Engineer: The target is a DUF5655 domain-containing protein from the Terrabacteria group: MDEAILHFFNQMPAALPLYEQFERRIFAELEGVTVKVQKTQIAFVNRHLFACVSFARVRKKKDCPNPYLVITFGLDRKVESPRIDVATEPYPNRWTHHLLISKAEEIDGELIAWVKEAAAFAAYK

The starting antibody Fv, numbered sequentially along each chain, is: VH: QVQLVQSGAEVKKPGASVKVSCKASGYTFTSYNIHWVRQAPGQGLEWMGYIDPKDGETKYHQNFKDRVTMTRDTSISTAYMELSRLRSDDTAVYYCARLITPDNEDTDDDYWGQGTTVTVSS VL: DIVMSQSPSSLSASVGDRVTITCKSSQSNLGNLVLPLKVAWYQQKPGKSPKLLIYWLYLRASGVPDRFSGSGSGTDFTLTISSLQPEDFATYYCQQIDDENTFGQGTKLEIK

The two are predicted to dock like this:
């Protein structure tokens, strides 16, 4: 395990298994992905940044489960799903989506499909 | 509940120093950083820095780092901000606060002191 | 240094109006998808301490009515008051919550 990743999870060690499962799915299903650990996010990059994980406060603290992890991904369309906590449009037809997960079961085919779509979009833009 | 109570108004001459106190109550003093923010008359809010009361570590905005000193006394749950070499444009209301910032992300609310007016005049 | 530029500097409005206040960060957020969420909005009335309205871009602080909402993306952020009330006439500040915690210069909202 990268020491920088372990340090990132010092703030919420119980979230590390969620991250490990997500990372495992990403590397199993996508090629050409590098991971960049930053102060406030762990970024997933091919030609461009296409997804990240973080502890972004997409909900009030009292409404956040413990542990939690926020998955973020960018698409050229807005995903309409109750799973998305917030979606913003920094540029026309560029949508950033943030969703909170708290259980391994939430790292499912739907989530991974969104992230794979984001990776494809980032690779060819 | 959570309160931050500041020391009273001060009148100082140019070149002097001022030390403002901020007494915290209603929570564990060492669990959250205390930020200092000032506001000159008719002007906006200006972030000055913070102190971590657990170990006394500070972070200062570069505009103040040469003149500001932030300290605390954990035995009386009190933070202090001292500004030296005062000028007339340091005339302002000085606030202490528990802000929601990267260093204080474990909260959903902010708390502000009542403010301390510092007047610098000859 | 990060600059948070608010507009307008002041604005006059009537009770019941929908008002928007904007804030633009000078900081490039390219390569960081989380930083654009780290925005807060404060209300301040004359002679009083500031009061948090919105944090993490859109979350309302305790006791803040739902007529206040925050939004934005990239470097452009908006505070909206959907139906202005008499108690809403105040000065409003945005803040980029990062290493410098920079405030905008303020927007004074006055009664028309």
């Amino acid at each position: 395990m990268d020491e920088a990743i372990l340090h990132f999870f010092n703030q919420m060690p119980a979230a590390l298994p969620l991250y490990e499962q997500f990372e495992r799915r990403i590397f199993a299903e996508l090629e050409g992905v590098t991971v960049k650990v930053q102060k406030t996010q762990i970024a997933f990059v091919n030609r461009h940044l296409f997804a990240c994980v973080s502890f972004a406060r997409v909900r009030k603290k009292k409404d956040c489960p413990n542990p939690y992890l926020v998955i973020t991904f960018g698409l050229d369309r807005k995903v309409e799903s109750p799973r998305i906590d917030v979606a913003t449009e920094p540029y026309p037809n560029r949508w950033t989506h943030h969703l909170l997960i708290s259980k391994a079961e939430e790292i499912d085919g739907e989530l991974i499909a969104w992230v794979k779509e984001a990776a494809a979009f980032a690779a060819y833009k | 509940q959570v309160q931050l109570v500041q020391s009273g108004a001060e009148v100082k001459k140019p070149g002097a120093s001022v030390k403002v106190s901020c007494k915290a109550s209603g929570y564990t003093f060492t669990s959250y950083n205390i930020h200092w923010v000032r506001q000159a008359p008719g002007q906006g809010l200006e972030w000055m820095g913070y102190i971590d009361p657990k170990d006394g570590e500070t972070k200062y905005h570069q505009n103040f780092k040469d003149r500001v000193t932030m300290t605390r006394d954990t035995s009386i749950s009190t933070a202090y901000m001292e500004l030296s070499r005062l000028r007339s444009d340091d005339t302002a209301v000085y606030y202490c606060a528990r802000l929601i910032t990267p260093d204080n992300e474990d909260t959903d609310d902010d708390y502000w002191g009542q403010g301390t007016t510092v007047t610098v005049s000859s | 240094d990060i600059v948070m530029s608010q507009s307008p500097s002041s604005l006059s409005a009537s009770v019941g109006d929908r008002v928007t206040i904007t804030c633009k960060s000078s900081q490039s957020n390219l390569g960081n998808l989380v930083l654009p969420l780290k925005v807060a909005w404060y209300q301040q009335k004359p002679g009083k301490s500031p009061k948090l309205l919105i944090y993490w871009l859109y979350l309302r602080a305790s006791g803040v009515p739902d007529r206040f909402s925050g939004s934005g993306s990239g470097t452009d952020f908006t505070l909206t008051i959907s139906s202005l009330q008499p108690e809403d006439f105040a000065t409003y500040y945005c803040q980029q919550i990062d290493d410098e915690n920079t405030f905008g210069q303020g927007t004074k909202l006055e009664i028309k």

Analyst: All structures, and all verdicts on whether binding rises, falls or holds, are computed rather than measured.

Engineer: I only have budget for mutations that improve binding. Does light p.Leu33Ser qualify?

Analyst: It doesn't; predicted binding drops sharply. Light Leu33 rests against target Leu49, Ala51, Cys52 and Thr72, and its backbone hydrogen-bonds to target Gln41. With serine, no reliable complex emerges. A small polar side chain probably leaves that largely hydrophobic patch unfilled.

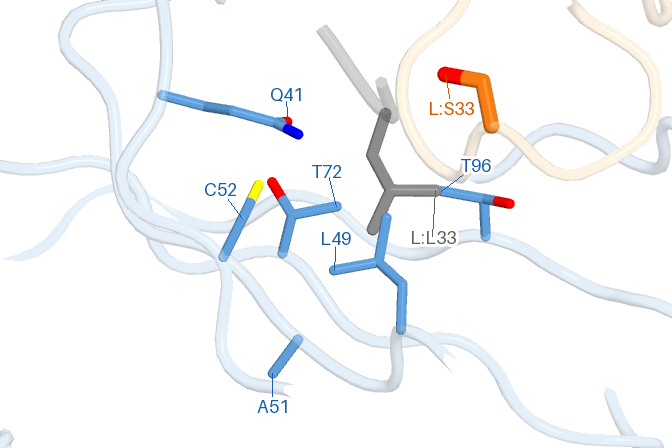
Light p.Leu33Ser overlaid on the reference pose, with the old side chain gray, the new one orange, and target residues including Leu49, Ala51, Cys52 and Thr72 blue. Dashes in these pictures mark polar contacts in a single prediction; the description keeps to bonds found in a majority of the models.

Engineer: Tighter or looser after light p.Leu37Ile?

Analyst: Much looser, by prediction. Light Leu37 lies against target His98, and the isoleucine candidate cannot be placed with confidence. Both residues are hydrophobic, so branching nearer the backbone may matter, but the contacts don't establish why.

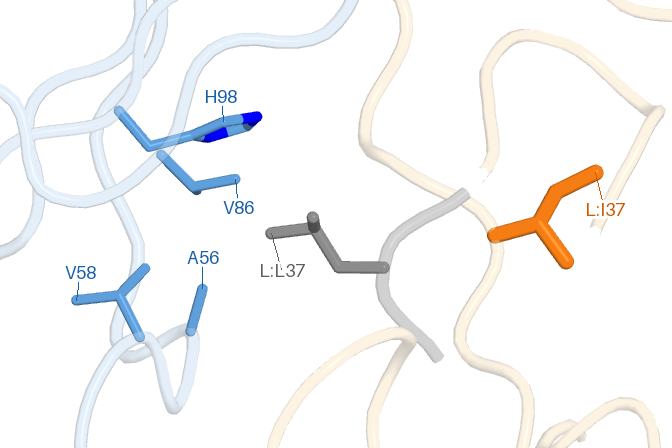
Light p.Leu37Ile overlaid on the reference pose, near target Val58, Val86 and His98.

Engineer: Hypothetically, would light p.Asn32Thr + p.Asp99Ser leave this antibody worse at binding the target, or better?

Analyst: Far worse, as modelled. Light residue 32 switches its hydrogen bond from target Thr40 to Gln41, and light residue 99 loses its salt bridge to target Lys39. The backbone bond from heavy Thr107 to target Arg57 also goes. Losing the charge pair plausibly hurts, though neither mutation is isolated.

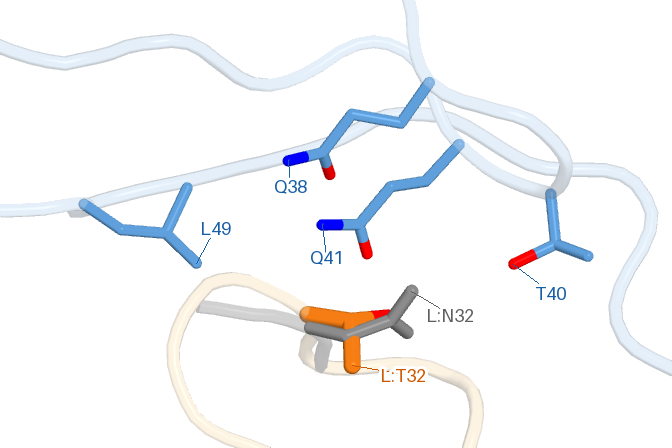
Light p.Asn32Thr beside target Gln38, Thr40 and Gln41.

Engineer: Does light p.Leu30Lys + p.Leu33Phe earn a place in the budget?

Analyst: It does; predicted binding goes up, making this the reference. Light Phe33 keeps leucine's contacts and adds target Phe50, Phe73 and Thr96, while light Val34 now meets target Thr40. Light Leu30 only grazes target Tyr91, and lysine there finds no lasting partner. The ring probably fills the patch better, although the mutations share the result.

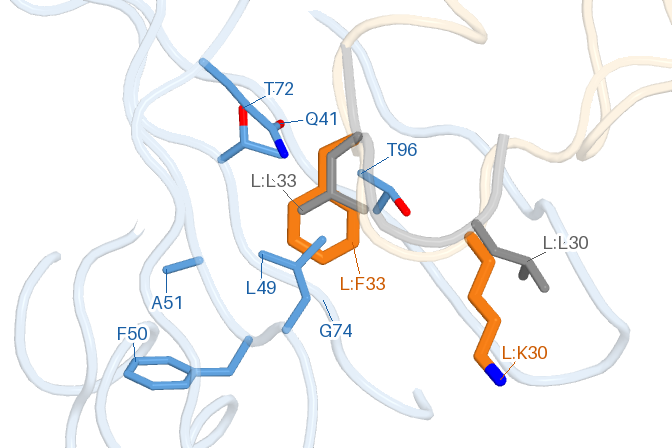
Light p.Leu30Lys + p.Leu33Phe with target Leu49, Phe50, Thr72 and Thr96.

Engineer: Does light p.Val34Tyr tighten or loosen binding?

Analyst: It is predicted to loosen it. Where valine touches target Thr40, tyrosine reaches Gln41, Cys52, Ala56 and His98 and hydrogen-bonds to Ser54 and Thr72. However, light Gly31 and Asn32 lose their hydrogen bonds to target Gln41 and Thr40. Accommodating the ring may cost the loop more than the new contacts repay.

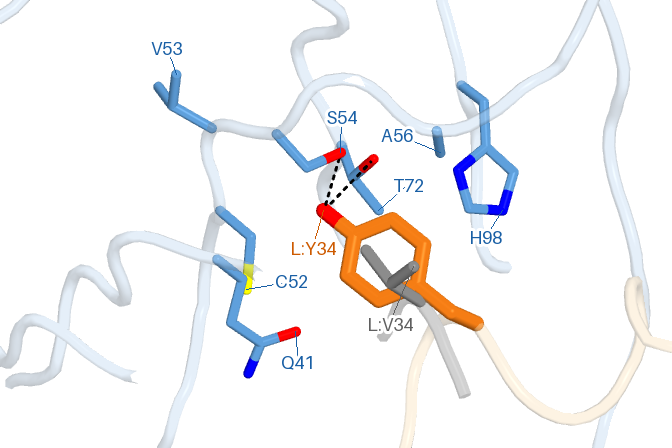
Light p.Val34Tyr among target Gln41, Ser54, Thr72 and His98.

Engineer: Hypothetically, is light p.Phe33Ile + p.Trp56Asp better or worse?

Analyst: Much worse in the prediction, with no dependable pose. It removes both the ring in the hydrophobic patch and the tryptophan lying against target Ala56 and Arg57. Lost aromatic packing is a likely cause, but the blame can't be divided.

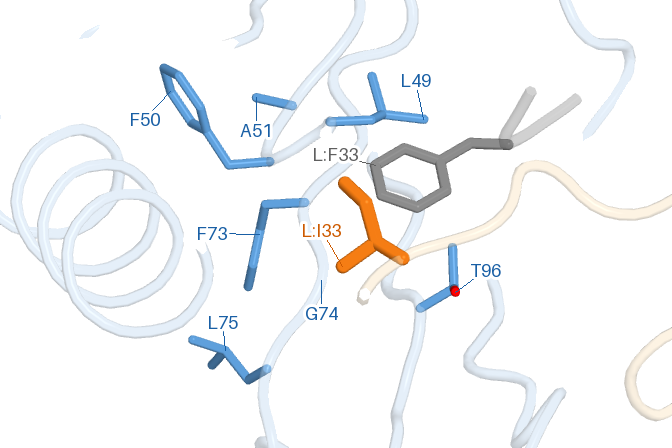
Light p.Phe33Ile overlaid on the reference pose, near target Leu49, Phe50 and Phe73.

Engineer: Is heavy p.Asp108Lys worth paying for?

Analyst: No; computed binding falls steeply. Heavy Asp108 forms a salt bridge with target Arg57, nestles against Lys60 and Lys61, and hydrogen-bonds to the Lys61 backbone. Lysine yields no trustworthy complex, presumably because this positive stretch repels it.

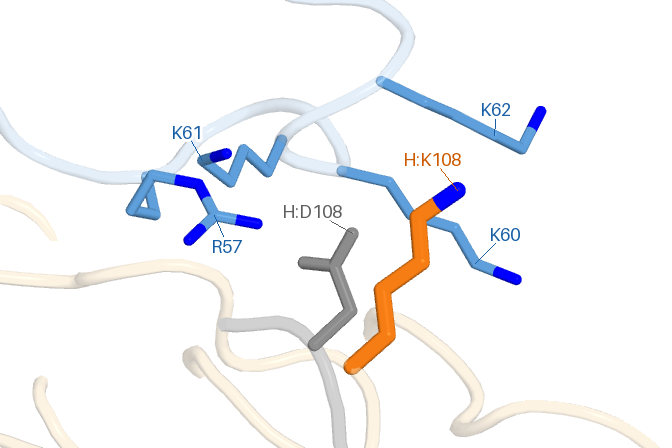
Heavy p.Asp108Lys overlaid on the reference pose, by target Arg57, Lys60 and Lys61.

Engineer: Tighter or looser with heavy p.Thr107Ile + light p.Tyr55Arg?

Analyst: Far looser, as modelled, and its placement is uncertain. In the reference, heavy Thr107 bonds through its backbone to target Arg57, while light Tyr55 brushes target Arg57 and Lys60. Arginine may bring unwelcome positive charge, though isoleucine could also disturb the heavy loop.

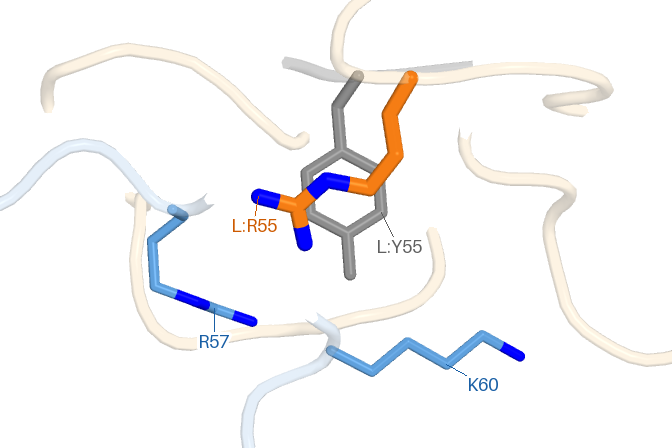
Light p.Tyr55Arg near target Arg57 and Lys60.

Engineer: Would light p.Pro36Glu + p.Tyr58Arg bind worse or better?

Analyst: Better, by prediction, and it becomes the reference. Light Glu36 hydrogen-bonds to target Thr88, where proline has no stable contact. Light Arg58 gives up tyrosine's packing against target Val58, keeps the bond to its backbone and the Val86 contact, and adds a bond to the Asp85 backbone. These polar links may outweigh light Asn32 and Val34 letting go of target Thr40.

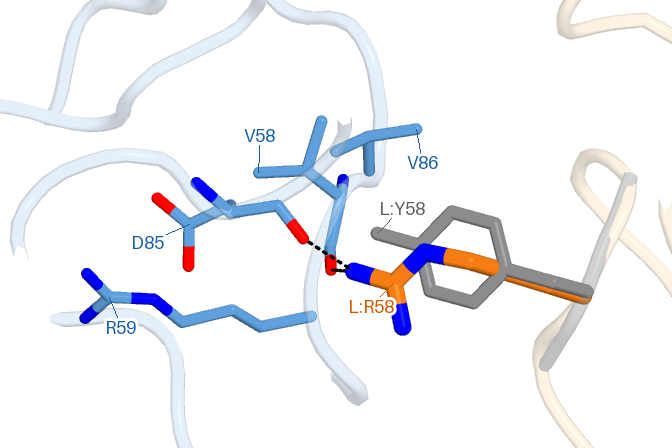
Light p.Tyr58Arg with target Val58, Asp85 and Val86.

Engineer: Does light p.Phe33Arg + p.Leu57Asn qualify for funding?

Analyst: It doesn't; expected binding plunges, and no convincing pose appears. Light Leu57 only skims target Thr88, whereas light Phe33 is extensively packed. Putting a charge in place of that ring is the likelier problem, though that is an inference.

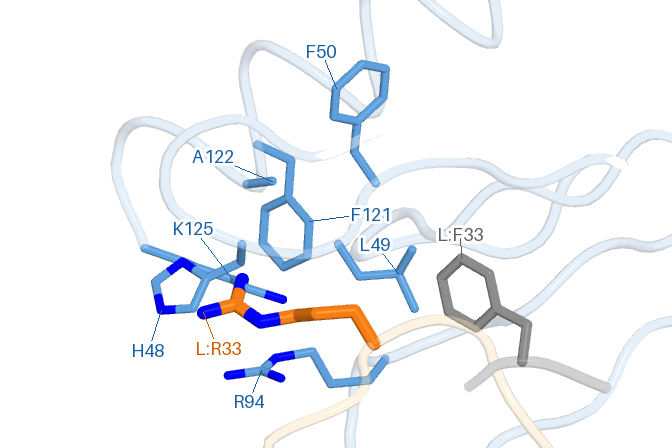
Light p.Phe33Arg overlaid on the reference pose, with target His48, Leu49, Phe50 and Arg94.

Engineer: Is binding tighter or looser after heavy p.Asp108Asn + light p.Arg58Tyr?

Analyst: Much looser, computationally. Heavy Asn108 trades the salt bridge to target Arg57 for a hydrogen bond and loses target Lys61. Light Tyr58 regains packing on target Val58 but drops the Asp85 bond. This fits a need for negative charge at heavy 108, although the reversion may contribute.

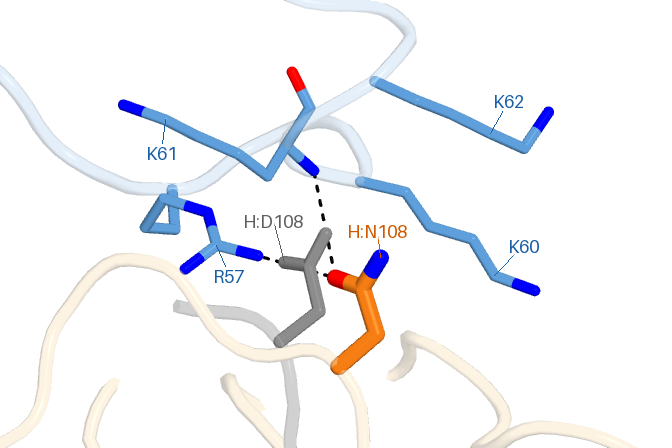
Heavy p.Asp108Asn beside target Arg57, Lys60 and Lys61.

Engineer: Would light p.Lys30Tyr help or hurt?

Analyst: Neither; predicted binding is about level, so the reference keeps lysine. Lysine has no steady partner and tyrosine merely grazes target His48, suggesting that this position contributes little.

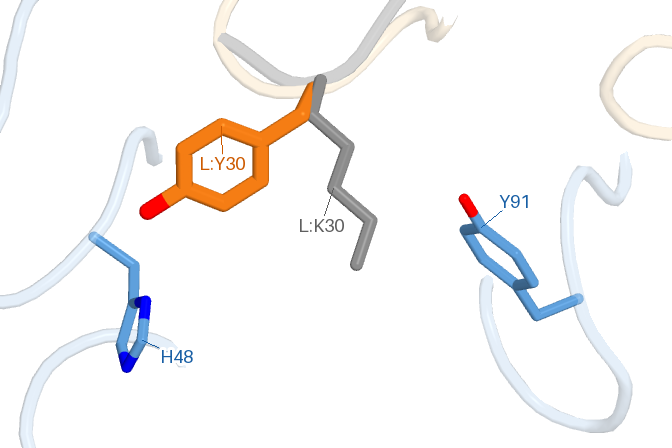
Light p.Lys30Tyr near target His48 and Tyr91.

Engineer: Does heavy p.Glu105Ile make the budget?

Analyst: It does; modelled binding rises, and this is now the reference. Isoleucine retains glutamate's backbone bond to target Arg57 and adds packing against Gln11, Phe55, Arg57 and Tyr68, a partly aromatic surface that seems to suit a hydrophobic residue. Heavy Pro102 gains contact with target Thr40, and light Val34 a backbone bond to target Gln41. Heavy Asp106 exchanges its salt bridge to target Lys61 for a backbone bond.

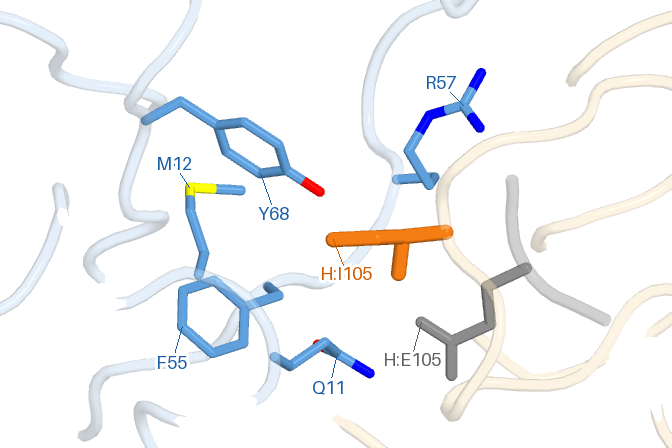
Heavy p.Glu105Ile among target Gln11, Phe55, Arg57 and Tyr68.

Engineer: Tighter or looser after light p.Leu37Thr + p.Trp56Tyr?

Analyst: Far looser, by prediction. Light Thr37 loses target His98 and scarcely reaches Thr88, while light Tyr56 holds target Arg57 but loses Ala56. Heavy Ile105 also stops packing against target Arg57 and Tyr68. Despite some gains elsewhere, the smaller side chains appear to support the interface less well.

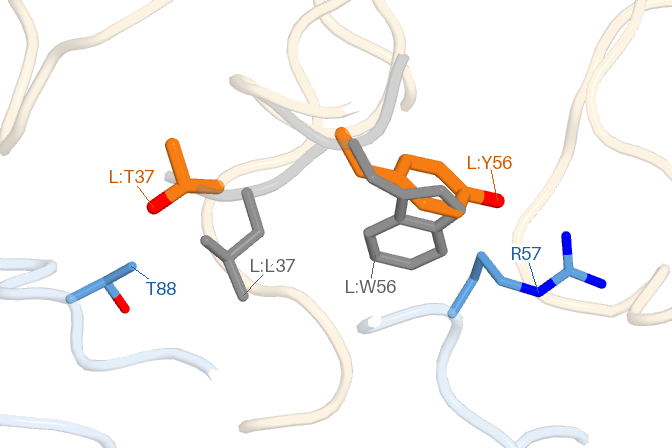
Light p.Leu37Thr + p.Trp56Tyr near target Arg57 and Thr88, with the reference overlaid on the new pose.

Engineer: Hypothetically, is light p.Glu36Pro + p.Lys38Tyr worse or better?

Analyst: Worse, as computed. In the current reference, light Glu36 hydrogen-bonds to target Thr88 and His98, and light Lys38 to target Thr40. Proline makes no lasting contact, tyrosine only leans on Thr40, and light Val34 loses its bond to target Gln41. The missing hydrogen bonds probably explain the decline.

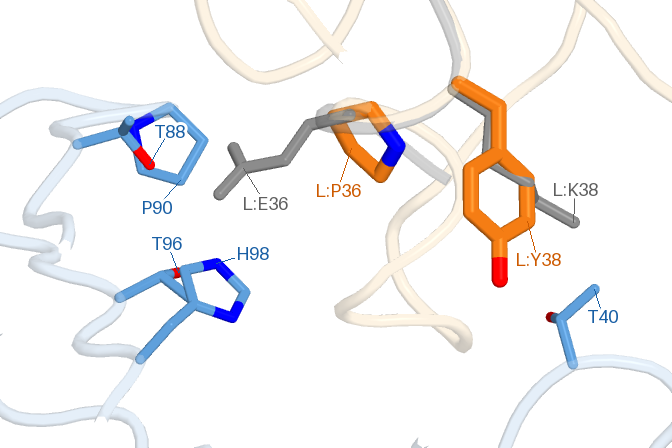
Light p.Glu36Pro + p.Lys38Tyr with target Thr40, Thr88 and His98.

Engineer: Does heavy p.Pro102Ser + light p.Leu37Ile qualify?

Analyst: It doesn't; predicted binding goes down. Heavy Pro102 makes a backbone bond to target Gln11 and sits against Thr40, while serine hardly reaches either. Light Ile37 keeps the target His98 contact, but light Glu36 shifts its bond from that histidine to target Thr96, and light Lys38 loses its bond to target Thr40. Either mutation could be responsible.

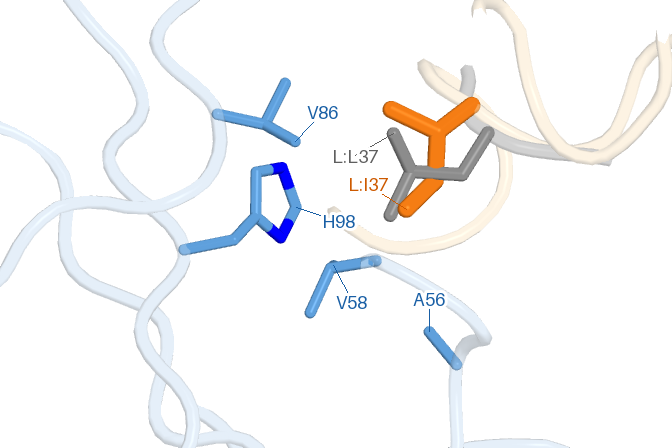
Light p.Leu37Ile beside target Ala56, Val58, Val86 and His98.

Engineer: Which design is best overall?

Analyst: The one carrying heavy p.Glu105Ile with light p.Leu30Lys + p.Leu33Phe + p.Pro36Glu + p.Tyr58Arg. It is predicted to bind far better than the start, with a confidently modelled interface: VH: QVQLVQSGAEVKKPGASVKVSCKASGYTFTSYNIHWVRQAPGQGLEWMGYIDPKDGETKYHQNFKDRVTMTRDTSISTAYMELSRLRSDDTAVYYCARLITPDNIDTDDDYWGQGTTVTVSS VL: DIVMSQSPSSLSASVGDRVTITCKSSQSNKGNFVLELKVAWYQQKPGKSPKLLIYWLRLRASGVPDRFSGSGSGTDFTLTISSLQPEDFATYYCQQIDDENTFGQGTKLEIK

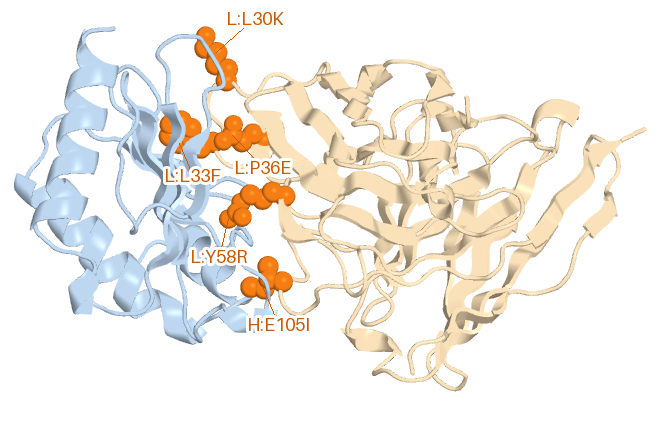
The whole final complex, with the target pale blue, the binder pale orange and side chains that differ from the start as orange spheres.

Engineer: What does this target want from a binder?

Analyst: The predictions favor hydrophobic packing at two sites: phenylalanine at light 33, against the target patch around Leu49, Phe50 and Thr72, and isoleucine at heavy 105, against target Phe55 and Tyr68. They favor an acid at heavy 108, facing target Arg57, Lys60 and Lys61. Light Leu37 and Trp56 supply further packing, while light Glu36, Lys38 and Arg58 offer hydrogen bonds and light Asp99 pairs with target Lys39. Many of these preferences rest on paired mutations, so individual credit is tentative.

They disfavor small polar or charged residues at light 33, added positive charge near target Arg57, beta-branched residues at light 37, and a bulky ring at light 34, where extra contacts come at the expense of neighboring hydrogen bonds.